# Mutating a helical minibinder against a Betaentomopoxvirus N1R/p28-like protein

The target is an N1R/p28-like protein from Betaentomopoxvirus, or possibly one domain of it. Its binding site is mostly helical, with an aromatic, hydrophobic stretch beside a more polar patch of strands and loops. The starting binder had 65 residues and laid two loop-linked helices across this surface. All structures here were modelled, so every effect on binding is a prediction and not a measurement.

Target sequence: MMEELNNIISNTTIETIMIKFKKYYSIKDVIHVMGYKKSSLYHILSRIPNIYKKKYISKYSIYWLICNSNLKKYKNYKNFVFENNFKCMNIISKQNYQIKKLNRDLEDIKNKYNTMMYDYYNEHQNIYIENEIIYQTL

Starting binder: SKKEKEKMRKKFENFLDNFFAAQKIVELKEQKDLENEVDEAKVDRFLDSMKKGQMKLMDEYLAKL

Predicted complex (target, then binder):
């Protein structure tokens, strides 16, 4: 799915580090592998908010670079991301509809249970009161 | 129809708003984890650039319908 991202993050020439069990990537090496000129480094550094020691970026920042790239090999990647977002939106809408239906069904069951418990208590009370009357009249 | 296109556009924008709201929490937490100064405005601009790109593609898609 993210073939371009996987091709970058699996490239063994990119220096990586681990910070709190998350992998981070040398931004200089990433932009080199992507095909950017070294002169683009300042611009990219100014736009990415989460840079460790001004050198390392997360997988998500690489994803952002690919999605916003004007480089020819990444040009159509925005359309791929759009299609996936559109599919995800539709899946979530279907799931939300199913959740709403289940919540209505649950409320119906709760109301039926409460009615049954109310009827049980009233029936039990009526039996007790009726027995008291019979016992007193004897 | 025009009403259906606008409803679809609004639904997509709302999806993106929710997605990027969650991502903003992640980005701000990452700033703290990296011991960086928190720059919420820079995070907002970073995420907004992604949203604007996606909304442009949504507008193009709806124009073809």

Each design was made from, and compared with, the best binder up to that point, called the baseline.

## E30Q and Q54E

Combining E30Q in the first helix with Q54E in the second made the modelled interaction much weaker. In the baseline, the binder's Glu30 hydrogen-bonded to target Tyr24, while its Gln54 lay against target Val81 and Phe82 and hydrogen-bonded to Asn85. The variant could not be placed reliably, so its contacts were unknown. A new charge beside hydrophobic residues may have been costly, but the mutations could not be separated.

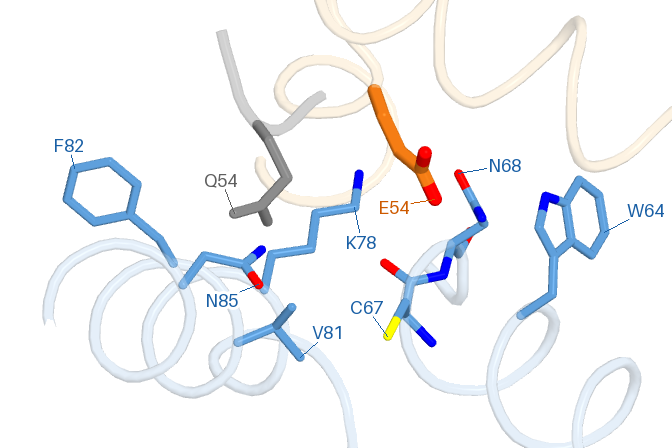
Q54E laid onto the earlier design's pose near target Val81, Phe82 and Asn85, with the old side chain gray, the new one orange and target residues blue. Here and below, any dashes link polar atoms that lie close in one sampled model; the text goes by what most predictions agree on, which may be fewer bonds.

## E37P

With E37P in the connecting loop, the modelled interaction got stronger. Neither side chain made steady contact with the target. Elsewhere, binder Glu30 gained a salt bridge to target Lys22 and binder Leu47 met target Tyr60, although binder Lys42 lost a hydrogen bond to the target's Leu45 backbone. Proline restricts backbone motion, so it may have helped position the helices. This became the baseline.

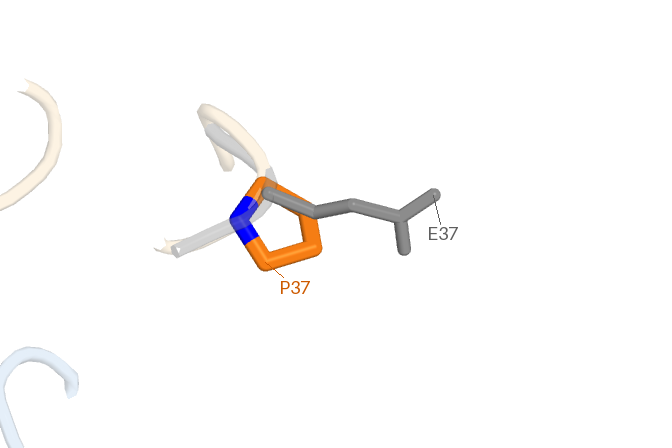
E37P, with no target residue close enough to be drawn.

## F12I and L47V

The modelled interaction weakened sharply with F12I and L47V. The binder's Phe12, in the first helix, had rested against target Phe82, Asn85, Phe86 and Met89, whereas isoleucine reached only Phe82. In the second helix, Val47 lost the contact leucine had made with target Tyr60. Both replacements were still hydrophobic, but their smaller, beta-branched shapes probably filled the space less well. Neither was kept.

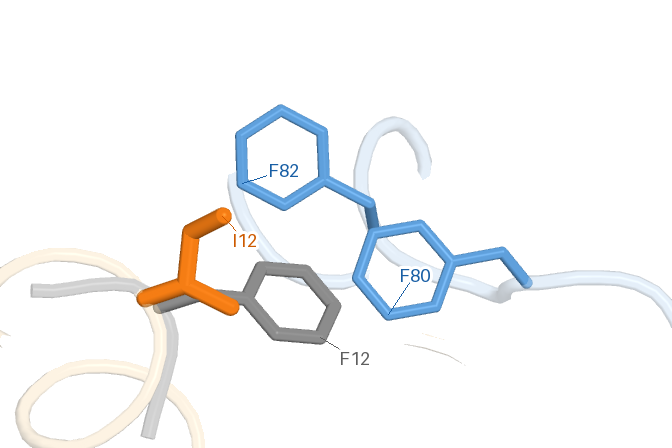
F12I near target Phe80 and Phe82, with the old binder laid onto the new pose.

## L57H

L57H, in the second helix, gave a weaker modelled interaction and was dropped. Histidine kept leucine's contacts with target Lys78 and Phe82 and added Asn79, but the binder's Asp33 lost its salt bridge to target Lys20, and its Leu47 left target Tyr60. A polar ring may suit Phe82 less well than leucine does, even while touching more neighbours.

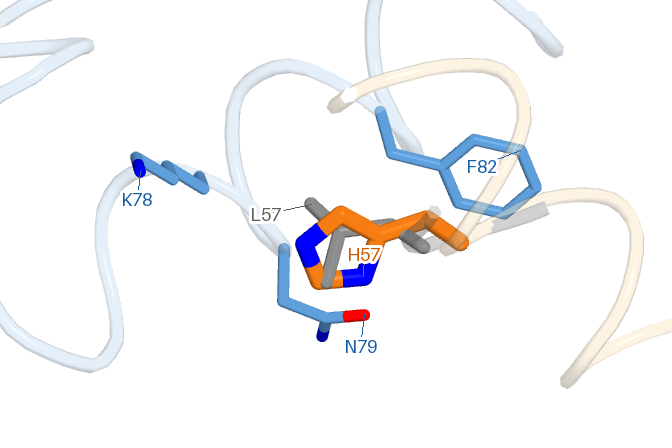
L57H beside target Lys78, Asn79 and Phe82.

## E30Q and M58W

Pairing E30Q with M58W left the modelled interaction far weaker. The binder's Gln30 still hydrogen-bonded to target Tyr24 but, being neutral, lost the salt bridge to Lys22. In the second helix, Trp58 touched target Phe82 and Phe86 as methionine had, while binder Met8 and Phe12 lost Phe86. The bulky indole may have crowded them out, though the lost charge could also have contributed.

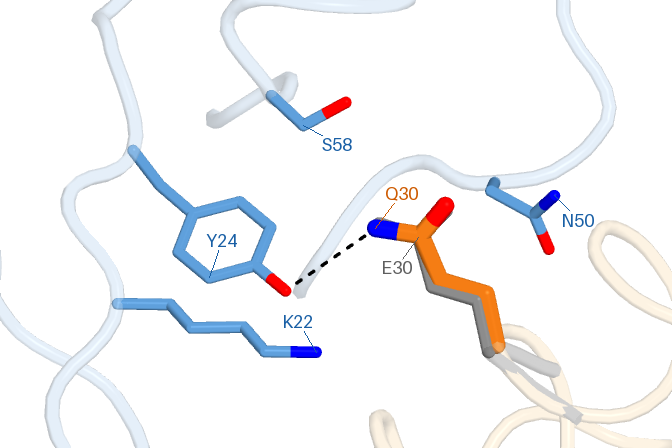
E30Q near target Lys22, Tyr24 and Asn50.

## N36L and Q54M

N36L and Q54M together strengthened the modelled interaction. In the binder's loop, Leu36 traded a hydrogen bond to the target's Ile51 backbone for packing against Asn50. Binder Met54 stayed against target Val81 and Phe82 but gave up the hydrogen bond to Asn85. Nonpolar packing may have been worth more than those bonds, which compete with water. Both mutations entered the baseline, with the credit undivided.

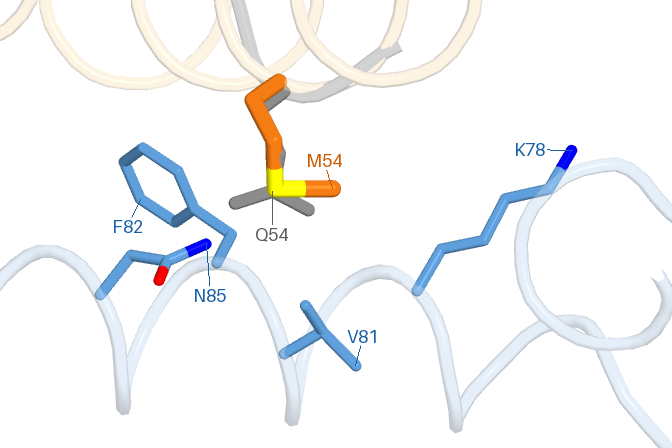
Q54M beside target Val81, Phe82 and Asn85.

## S49Y and L57Y

S49Y and L57Y, both in the second helix, produced a much weaker modelled interaction. The binder's Ser49 had hydrogen-bonded to target Trp64, and its Leu57 had lain against target Lys78 and Phe82. No trustworthy pose emerged for the variant. One or both tyrosines may have been too large, and the baseline stayed as it was.

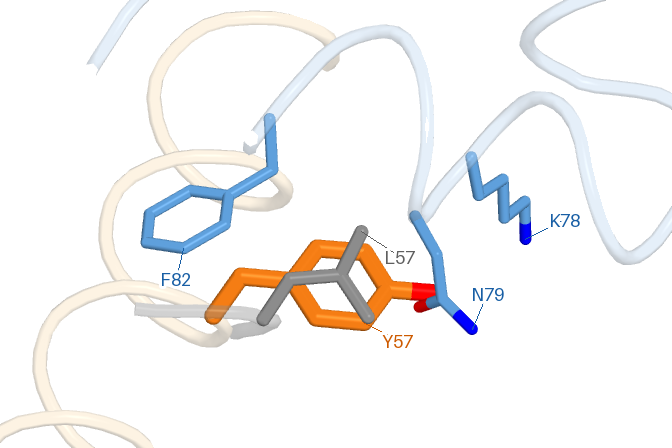
L57Y near target Lys78, Asn79 and Phe82.

## G53V and L65Q

The modelled interaction grew stronger with G53V and L65Q. In the second helix, Val53 reached target Asn68, where glycine had made no steady contact. Nearby, binder Ser49 exchanged its hydrogen bond to target Trp64 for packing, and formed hydrogen bonds to Arg47 and Asn68. The binder's last residue had no steady target contact before or after. Filling the gap left by glycine was the more visible explanation, but it was not tested alone. Both mutations were carried forward.

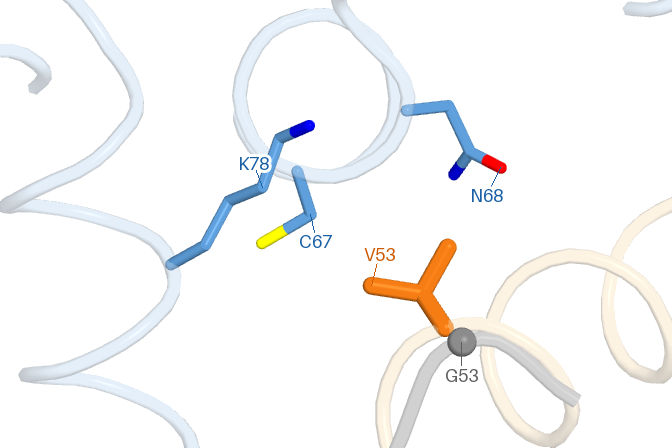
G53V near target Cys67, Asn68 and Lys78.

## Q23M and L36V

Introducing Q23M and L36V greatly weakened the modelled interaction. In the first helix, Met23 contacted target Tyr60 as glutamine had, although binder Leu47 lost that ring. In the loop, Val36 no longer packed against target Asn50 and only grazed Pro49 and Ile51. Valine may have been too short, but these modest shifts did not fully explain so large a drop.

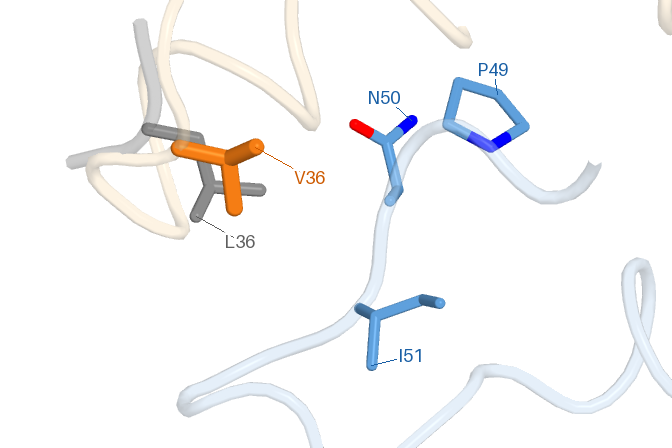
L36V near target Pro49, Asn50 and Ile51.

## K11M and K42R

K11M with K42R left the modelled interaction about unchanged. The binder's Lys11, in the first helix, had packed against target Met89 and hydrogen-bonded to Ser93, and methionine merely brushed them. In the second helix, Arg42 preserved lysine's hydrogen bonds to the target backbone at Leu45, Ser46 and Ile48, as might be expected of another long, positive donor. Neither mutation was adopted.

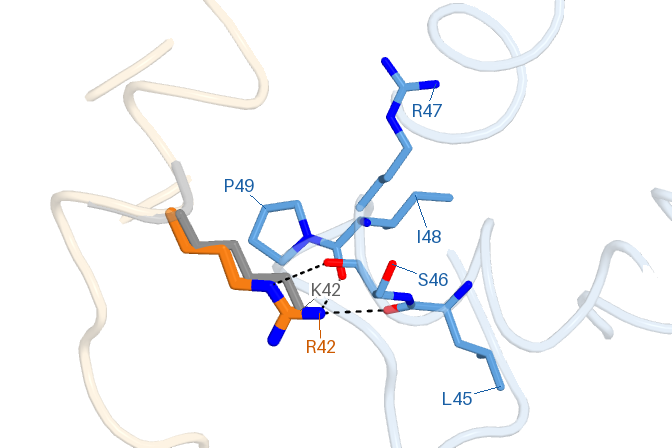
K42R beside target Leu45, Ser46, Arg47, Ile48 and Pro49.

## F46A and M54Q

A weaker modelled interaction followed F46A and M54Q. The binder's Phe46, in the second helix, had nestled among target Ile48, Pro49, Tyr60 and Trp64, and alanine lost Ile48 and Tyr60. Restoring binder Gln54 recovered the hydrogen bond to target Asn85 but lost Val81. Reduced hydrophobic packing at either position could account for the result.

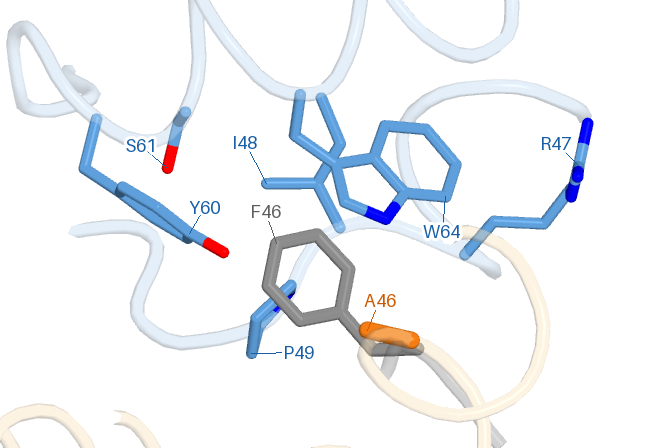
F46A among target Ile48, Pro49, Tyr60 and Trp64.

## E30G

On its own, E30G made the modelled interaction weaker. The binder's Glu30 had formed a salt bridge to target Lys22 and hydrogen bonds to Tyr24 and Asn50, while glycine hardly reached even Asn50. This suggested that the carboxylate was useful, although glycine may also have loosened the helix. Glutamate stayed.

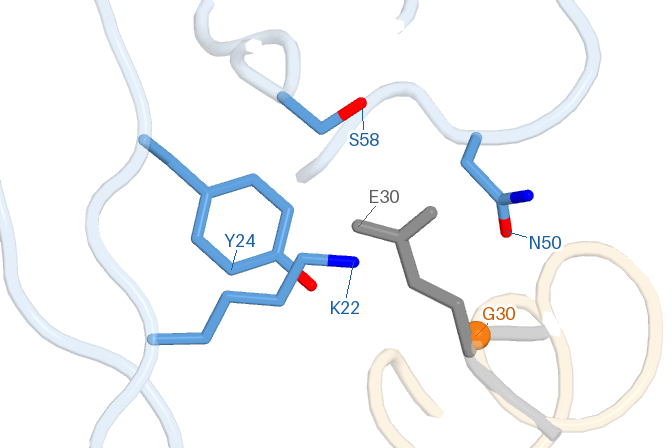
E30G near target Lys22, Tyr24 and Asn50.

## K11Y and E30A

When K11Y was combined with E30A, the modelled interaction got weaker. The binder's Tyr11 retained both the contact with target Met89 and the hydrogen bond to Ser93. Binder Ala30 touched target Asn50 but lost glutamate's polar bonds. Since alanine favors helices, this hinted that the missing carboxylate mattered, though an effect of tyrosine could not be excluded.

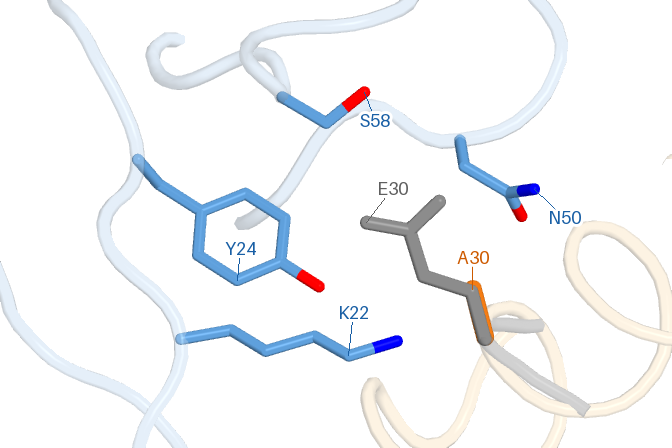
E30A near target Lys22, Tyr24 and Asn50.

## F15V

F15V, in the first helix, made no appreciable difference to the modelled interaction. Valine kept contact with target Met89 and Ile92 but lost Asn85 and Cys88, which the binder's Leu16 and Phe19 picked up, respectively. Those neighbours apparently compensated for the missing ring. The baseline retained Phe15.

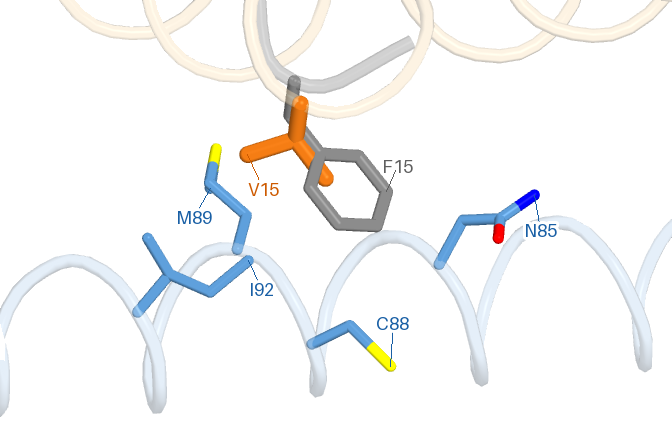
F15V beside target Asn85, Cys88, Met89 and Ile92.

## F15L and S49Y

With F15L and S49Y, the modelled interaction became far weaker. The binder's Leu15 kept phenylalanine's contacts except target Ile92. Binder Tyr49 lay against target Trp64 and Asn68 but lost serine's hydrogen bonds to Arg47 and Asn68, and binder Lys42 and Leu47 lost contacts too. Because position 15 had tolerated valine, the bulky tyrosine was the likelier cause.

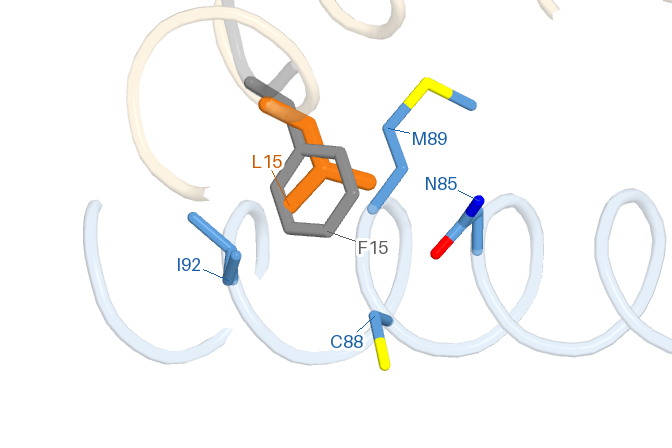
F15L beside target Asn85, Cys88, Met89 and Ile92.

## E27M and S49G

E27M and S49G weakened the modelled interaction. In the first helix, Met27 packed against target Pro49 and Tyr60 and kept the backbone hydrogen bond to Asn50, but lost the side-chain one. Binder Gly49 scarcely touched target Asn68 and lacked serine's hydrogen bonds. Either polar loss may have outweighed the new packing, and neither mutation was kept.

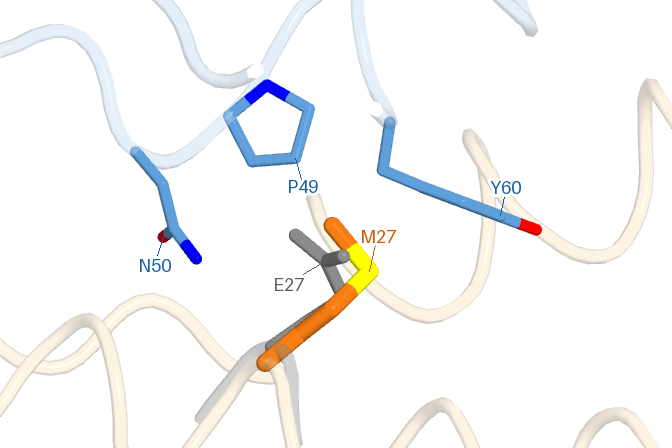
E27M near target Pro49, Asn50 and Tyr60.

## What this target wants from a binder

The best design overall carried N36L, E37P, G53V, Q54M and L65Q. Its modelled interaction was much stronger than the starting binder's, and its interface was predicted with confidence.

Final binder: SKKEKEKMRKKFENFLDNFFAAQKIVELKEQKDLELPVDEAKVDRFLDSMKKVMMKLMDEYLAKQ

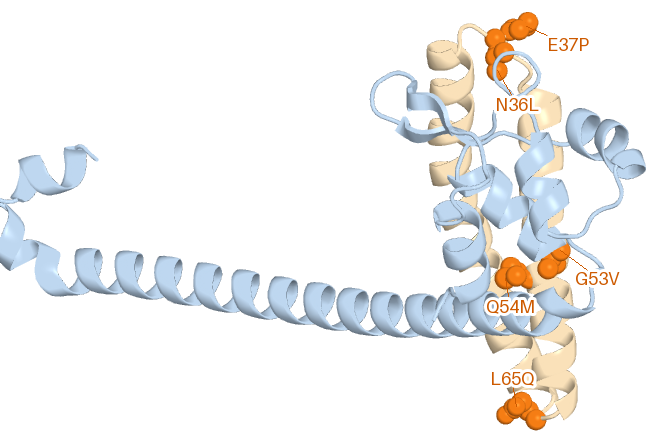
The whole final complex, with the target pale blue, the binder pale orange and side chains that differ from the start as orange spheres.

The predictions favored close-fitting hydrophobic side chains along the target's aromatic stretch. The binder's Met8, Phe12, Met54, Leu57, Met58 and Tyr61 covered the surface around target Phe82 and Phe86, while its Phe46, Leu47 and Met50 covered the region around Tyr60 and Trp64. Valine at binder position 53 added packing against target Asn68.

Near the target's strands and loops, they favored glutamate at binder position 30, facing target Lys22, Tyr24 and Asn50, and a connecting loop with Leu36 and Pro37. Further along, the preferred binder residues were a small, polar serine at 49 and a long, positive donor at 42 to reach the target backbone. Binder positions 11 and 15 appeared more forgiving.

The predictions argued against removing the binder's Glu30 or putting histidine at 57. More tentatively, since these came in pairs, they disfavored smaller side chains at 12, 36, 46 and 47, a negative charge at 54, glycine at 49, and bulky aromatics at 49, 57 and 58.